Biochemist: Which surface of the target does this nanobody cover? The target is the transcriptional antiterminator Rof from a Flavobacteriales bacterium, and these are the starting sequences.

Target: MSDYDPIDCSLYDRYEAAATLRQLVELRLTDGTLRTGRIRDLQVRDKVEWMVLDQTPDIRLDMISEMRILM

Nanobody: QVQLVESGGGLVQAGGSLRLSCAASGLTVSTSSMGWFRQAPGKEREFVAAILRSGRTYYADSVKGRFTISRDNSKNTQYLQMNSLKPEDTAVYYCAAVLFSSGSSPDGGTYWGQGTQVTVSS

The two are predicted to dock like this:
């Protein structure tokens, strides 16, 4: 069975805060890809945690290596 | 259907206080991230305060020490207590709720109230 370990609660709280404050963020993914946008939703689908970012495909929370607040 | 209704706005002299209320229906305040934003004429809507699902609070620098966000779960309502008001605080204040989708709650996103006017005279 494929397993997903939820990210640390303090890290999840940082994403929740950025969404609630409607901050513009820059995300670095584990493959080195950069994504920029505002967080529209944080979802749990089949026990996997996802970020819905403006105008980009959804991102698994465990594939984010860094978040920087731009605005 | 999510609905947010602000109240408590009005005209107040500088140095005064107001308490804004945001009554919610179609969501549970205690399990949502809640916030307040404001927009003055000719300006972009700006962040004021937020309370996360964990209870952690955040404030814009311009209001820290003067404004307090809170919630009353029994009334499904959040509040913004605004003290030491300044003319610069004059704006329409909007309640916001951020719902996060799950298998049982697929309607994630940001929901806004209609706004309530706060006017602070010098």
């Amino acid at each position: 069975m494929s397993d997903y370990d939820p990210i640390d609660c303090s890290l999840y709280d940082r994403y929740e805060a950025a969404a609630t404050l409607r901050q513009l963020v820059e995300l670095r993914l584990t493959d080195g890809t950069l994504r920029t946008g505002r967080i529209r939703d944080l979802q749990v689908r089949d026990k996997v945690e996802w970020m819905v970012l403006d105008q980009t495909p959804d991102i698994r929370l465990d594939m984010i290596s860094e978040m920087r607040i731009l605005m | 259907q999510v609905q947010l209704v602000e109240s408590g706005g009005g005209l107040v002299q500088a140095g005064g206080s107001l308490r804004l209320s945001c009554a919610a229906s179609g969501l549970t305040v205690s399990t949502s991230s809640m916030g307040w934003f404001r927009q003055a004429p000719g300006k972009e809507r700006e962040f004021v305060a937020a309370i996360l699902r964990s209870g952690r609070t955040y404030y814009a620098d311009s209001v820290k020490g003067r404004f307090t966000i809170s919630r009353d779960n029994s009334k499904n309502t959040q509040y913004l207590q605004m003290n030491s008001l300044k003319p610069e605080d004059t704006a329409v204040y909007y309640c916001a709720a951020v719902l996060f989708s799950s298998g049982s709650s697929p309607d994630g996103g940001t929901y806004w109230g209609q706004g309530t006017q706060v006017t602070v005279s010098s």

Structural biologist: It covers a helical stretch from C9 to L21, the loop residue R22, and a strand from D41 to Q43. Nanobody positions are numbered sequentially along the chain. Nothing here is measured: the structures and all changes in binding are computed.

Biochemist: What does S54P do in the nanobody's CDR2?

Structural biologist: S54 only grazes target D13. The candidate is predicted to bind more weakly. Proline makes no steady contact, and binder S33 and R53 each lose a hydrogen bond to target E16, while framework F37 leaves target L21. Proline's constrained backbone may distort the loop.

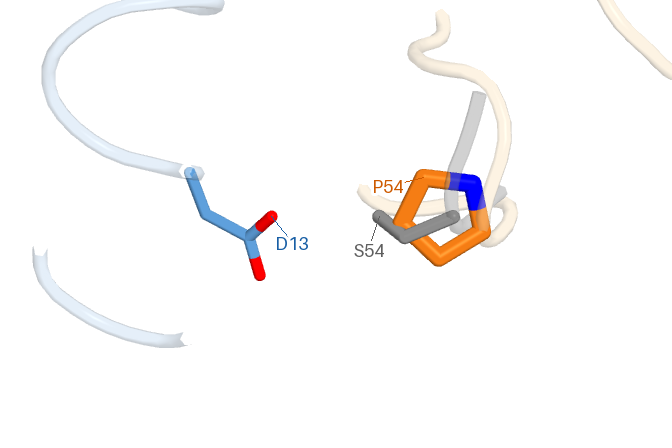
S54P beside target D13, with the old side chain gray, the new one orange and target residues blue. Dashes in these pictures mark polar contacts in a single prediction; the text goes by what most predictions agree on, which may be fewer bonds.

Biochemist: And S33Y, in CDR1?

Structural biologist: S33 hydrogen-bonds to target E16 and rests against T20. With tyrosine, predicted binding is sharply reduced, and the complex cannot be placed with confidence. There is probably no room for a ring so close to the helix.

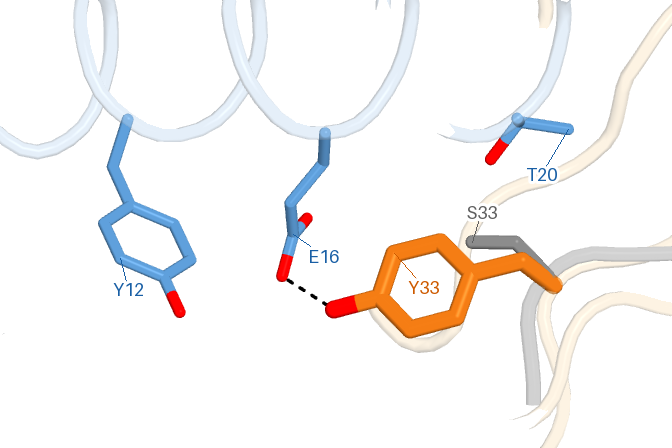
S33Y with target Y12, E16 and T20.

Biochemist: What about S54T?

Structural biologist: This again replaces the serine that grazes target D13. Predicted binding is essentially unchanged. Threonine makes the same marginal contact, so the extra methyl seems to offer little. Binder S33, L52 and R53 each lose an interaction with target E16, at no evident cost.

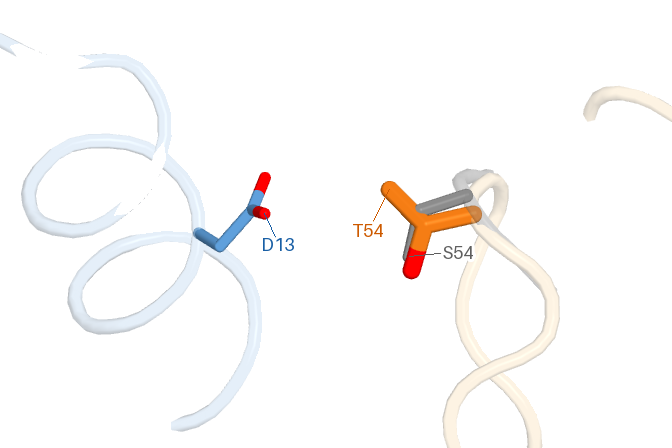
S54T beside target D13.

Biochemist: How does L52F fare?

Structural biologist: L52, in CDR2, lies against E16, A17 and T20 of the target helix. This candidate is predicted to bind far more weakly. No reliable binding arrangement emerges, suggesting that a broad, rigid ring cannot fit where leucine does.

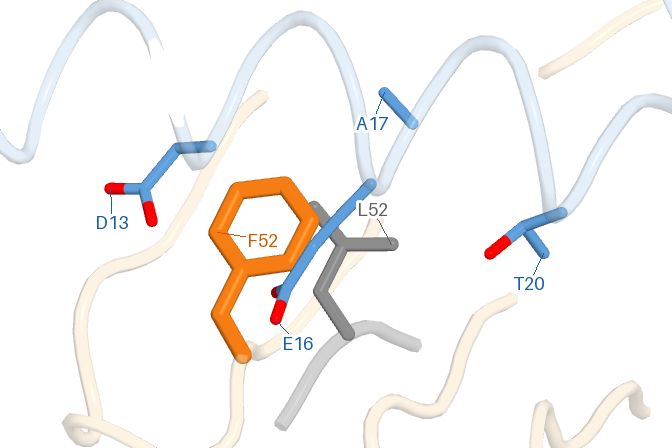
L52F with target D13, E16, A17 and T20.

Biochemist: What happens with S32A?

Structural biologist: S32, in CDR1, has no steady contact with the target. Predicted binding is improved, and this becomes the parent sequence. Alanine makes no steady contact either, but neighboring S33 now presses against target E16, while binder L52 leaves T20. The effect may be indirect, through the loop's shape; the contacts do not settle it.

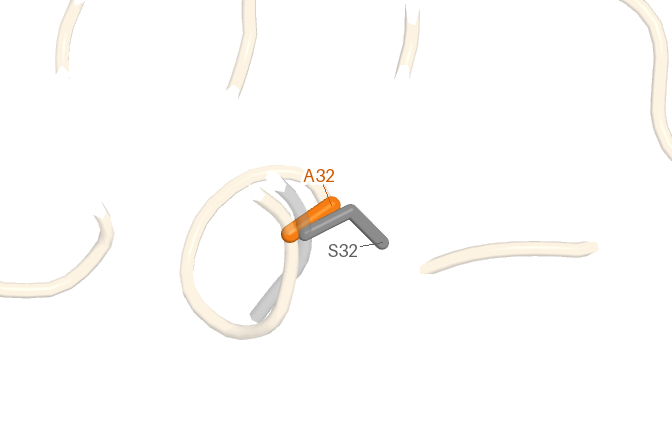
S32A, with no target residue close enough to be drawn.

Biochemist: And Y58F on that background?

Structural biologist: Y58, in CDR2, sits against target A17 and L21. Removing its hydroxyl reduces predicted binding. Phenylalanine touches the same two residues, so the contacts leave the loss unexplained.

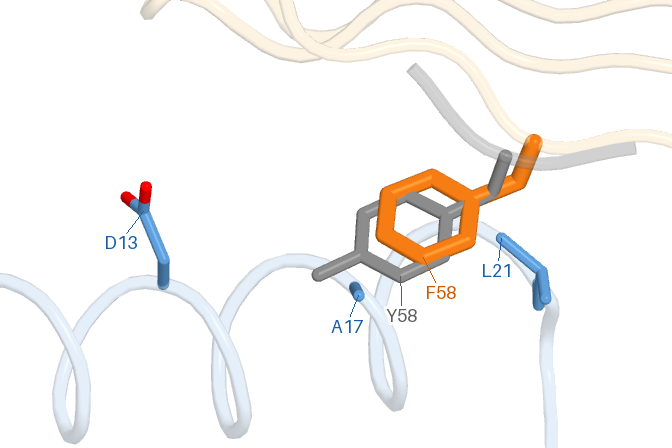
Y58F with target D13, A17 and L21.

Biochemist: What does T110F do in CDR3?

Structural biologist: T110 just brushes target R22. The candidate is predicted to bind more tightly and takes over as the parent sequence. The ring lies against target T20 and R22, probably covering surface that threonine cannot reach; aromatic faces generally pair well with arginine. The gain comes even though binder R53 loses a hydrogen bond to target Y12 and binder Y58 leaves L21.

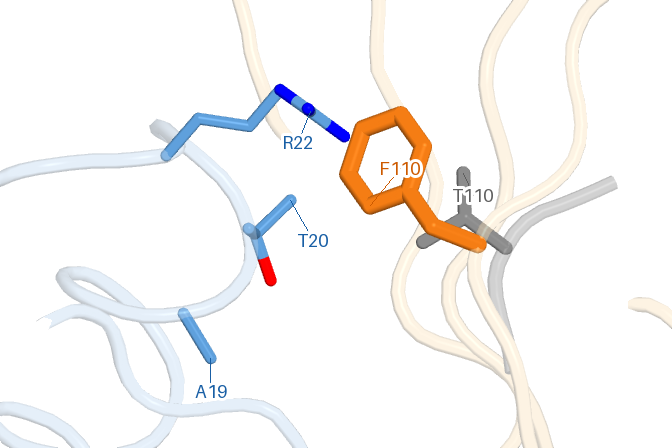
T110F with target A19, T20 and R22.

Biochemist: How about S54R?

Structural biologist: In the current parent sequence, S54 hydrogen-bonds to target D13. Arginine improves predicted binding, so it is carried forward with S32A and T110F. It forms a salt bridge with D13 and reaches target C9. Length and positive charge, which neither threonine nor proline supplies, probably suit this acidic spot.

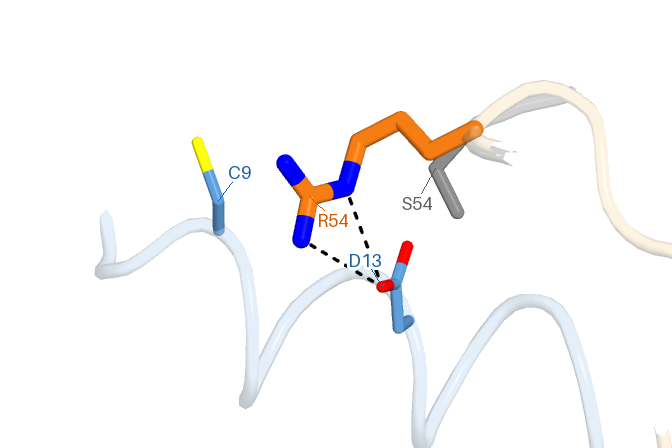
S54R with target C9 and D13.

Biochemist: What comes of S105Y?

Structural biologist: S105, in CDR3, has no lasting contact with the target. Predicted binding stays about the same. Tyrosine finds no partner either, so an added ring apparently needs a surface within reach to be useful.

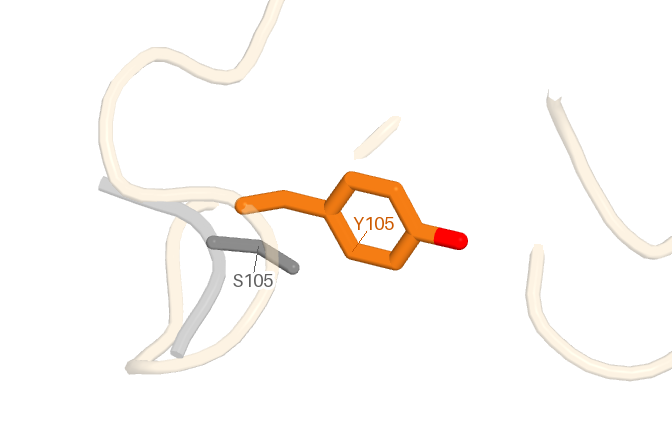
S105Y, with no target residue near enough to be drawn.

Biochemist: And L52N?

Structural biologist: L52 now nestles against target D13, E16 and A17. With asparagine, the nanobody is predicted to bind much more weakly. The new residue only skims D13, and binder S33 and R53 lose contacts with target E16. Binder S101 and S102 gain backbone hydrogen bonds to target L42, and S102 bonds to Y12, without making up the loss. Together with L52F, this suggests the site needs a nonpolar side chain of about leucine's size and shape.

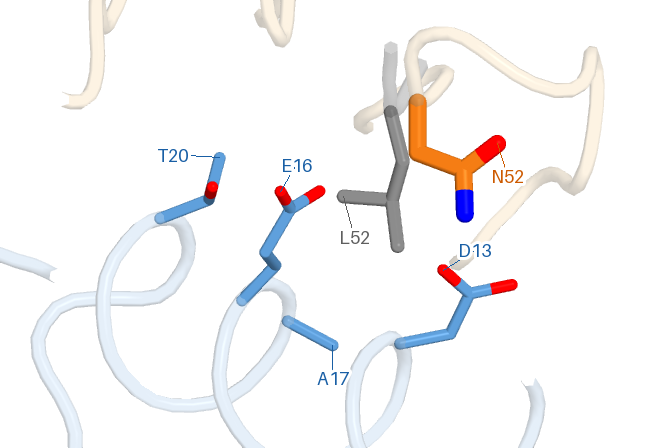
L52N with target D13, E16, A17 and T20.

Biochemist: What is the effect of T31D?

Structural biologist: T31, in CDR1, does not steadily touch the target. There is no appreciable change in predicted binding. Aspartate stays out of contact too, presumably too far from the target's acidic residues for its charge to matter.

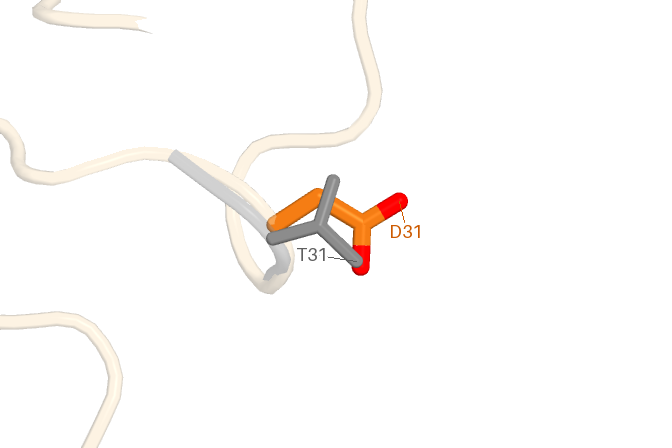
T31D, with no target residue close enough to be drawn.

Biochemist: What about R56S in CDR2?

Structural biologist: R56 forms a salt bridge with target D13 in the starting design, but only grazes it in the parent sequence. The mutation leaves predicted binding about level, and arginine stays. Serine hydrogen-bonds to D13. With binder R54 already pairing with that aspartate, a second positive charge may be dispensable.

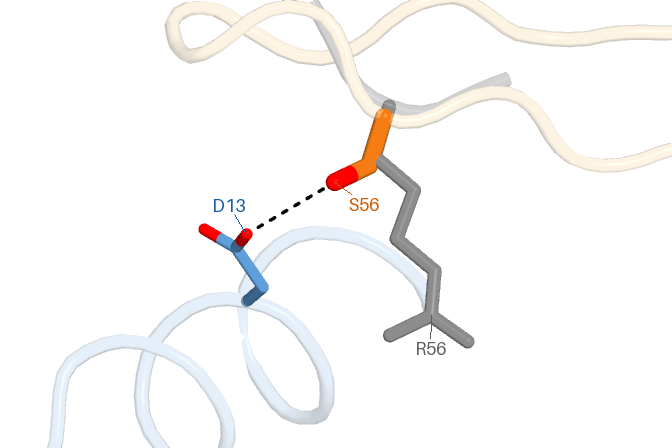
R56S beside target D13.

Biochemist: How does F100A turn out?

Structural biologist: F100, in CDR3, spans two parts of the target, touching E16 and A19 on the helix and D41 and L42 on the strand. Predicted binding is greatly reduced. Alanine keeps only faint contact with D41 and L42, and framework W112 comes away from target R22. Removing the ring probably leaves a gap between helix and strand.

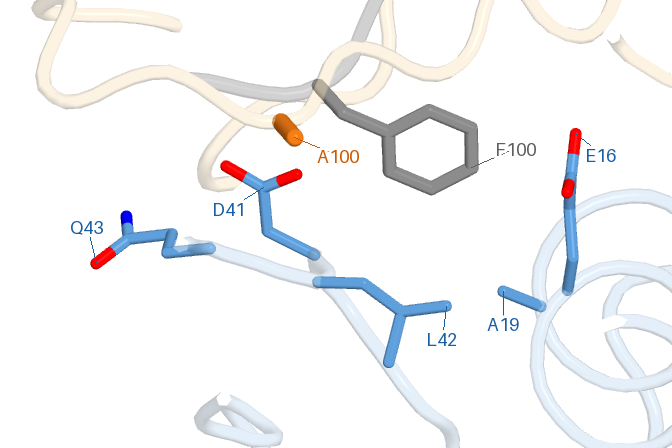
F100A with target E16, A19, D41, L42 and Q43.

Biochemist: And Y58S?

Structural biologist: In this parent sequence, Y58 rests on target A17. The candidate is predicted to bind more weakly. Serine hardly reaches the target, just brushing L21. Since phenylalanine also lowers predicted binding, neither a ring nor a hydroxyl alone seems to replace tyrosine.

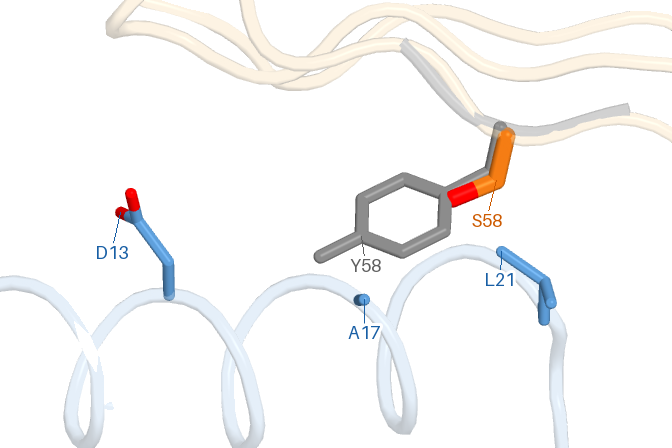
Y58S with target D13, A17 and L21.

Biochemist: What does S101N change?

Structural biologist: S101, in CDR3, hydrogen-bonds to target D41 through both backbone and side chain, and lies against Q43. Predicted binding is effectively unchanged, so serine is kept. Asparagine retains the backbone bond and the Q43 contact, and adds bonds to the backbone of target L42 and V44, while binder S102 bonds to D41. One polar network probably just substitutes for another, since each must displace water.

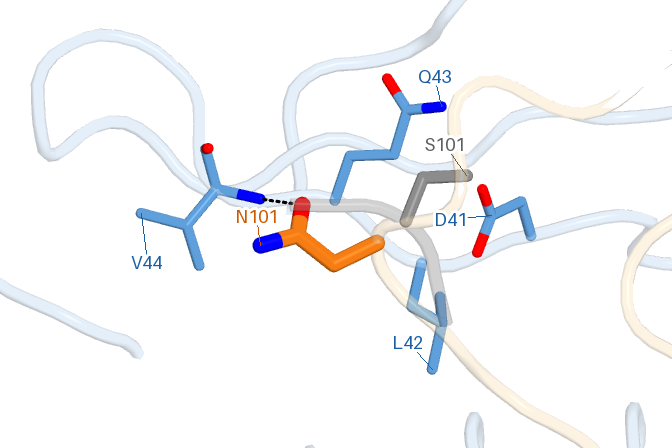
S101N with target D41, L42, Q43 and V44.

Biochemist: What about F110Y?

Structural biologist: F110 covers target T20 and R22. The candidate is predicted to bind about as tightly as the parent sequence, which keeps phenylalanine. Tyrosine preserves both contacts and adds a hydrogen bond to the backbone of T20. The shared ring seems to supply the benefit.

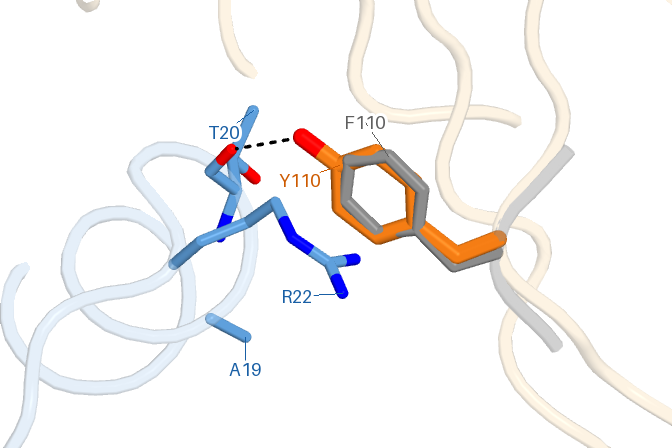
F110Y with target A19, T20 and R22.

Biochemist: And F100K?

Structural biologist: This replaces the ring that sits among target E16, A19, D41 and L42. Predicted binding is reduced by a wide margin. Lysine loses those contacts and hydrogen-bonds to target Y12 instead, while binder V98 leaves T20. Despite the two acidic neighbors, it forms no salt bridge. As with alanine, the likely problem is the missing broad, nonpolar surface.

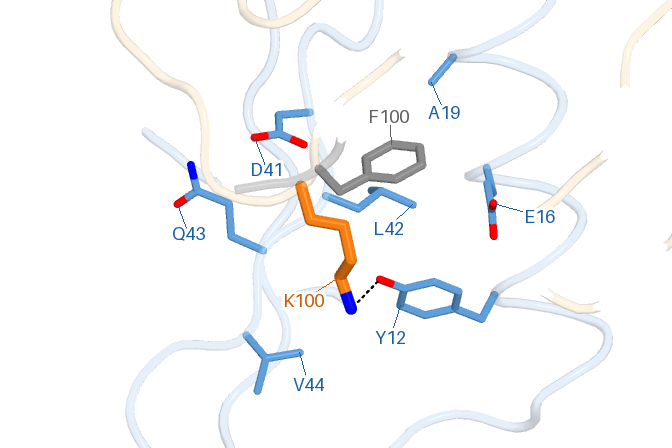
F100K with target Y12, E16, A19, D41, L42, Q43 and V44.

Biochemist: What happens with S33E?

Structural biologist: S33 now fits against target E16 and T20 and hydrogen-bonds to T20. This candidate is predicted to bind far more weakly, and its position on the target becomes uncertain. Like tyrosine, glutamate is probably too large, and repulsion from E16 may add to the crowding.

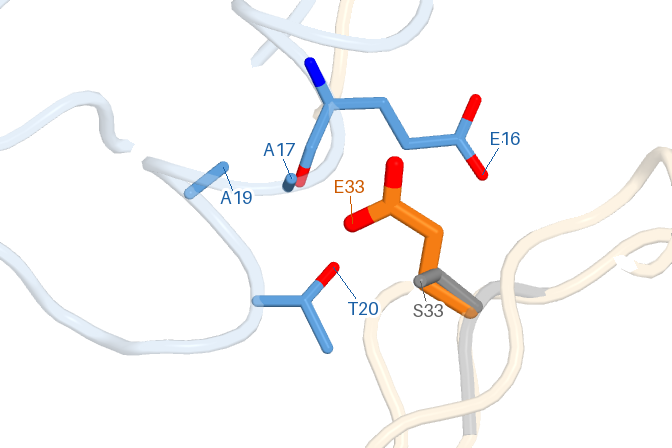
S33E laid onto the earlier design's pose, with target E16, A17, A19 and T20.

Biochemist: Which design comes out best overall?

Structural biologist: The one carrying S32A/S54R/T110F. It is predicted to bind far more tightly than the starting nanobody, and its interface is modelled with confidence.

Its sequence is: QVQLVESGGGLVQAGGSLRLSCAASGLTVSTASMGWFRQAPGKEREFVAAILRRGRTYYADSVKGRFTISRDNSKNTQYLQMNSLKPEDTAVYYCAAVLFSSGSSPDGGFYWGQGTQVTVSS

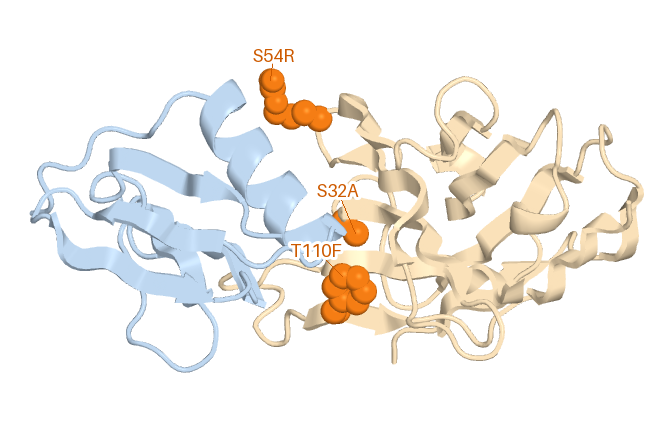
The whole final complex, with the target pale blue, the binder pale orange and the side chains that differ from the start as orange spheres.

Biochemist: So what does this target want from a binder?

Structural biologist: The predictions favor a close fit along the helix. That means a small serine at binder position 33 against target E16 and T20, leucine at 52 over D13, E16 and A17, and phenylalanine at 100 between helix and strand. Around that core, they favor arginine at 54 for target D13, tyrosine at 58 over A17, and an aromatic ring at 110 against T20 and R22. Alanine at 32 seems to help indirectly, and either serine or asparagine at 101 serves the strand.

Binder R53 pairs with target E16, V98 touches T20, and framework F37, F47 and W112 cover L21 and R22, though none of these is tested by mutation. The substitutions at 31, 56 and 105 make little difference.

The predictions argue against bulk or negative charge at 33, a larger ring or a polar amide at 52, proline at 54, trimming the tyrosine at 58, and giving up the ring at 100. On this surface, they reward keeping the core's shape and extending contact at its edges more than simply adding hydrogen bonds.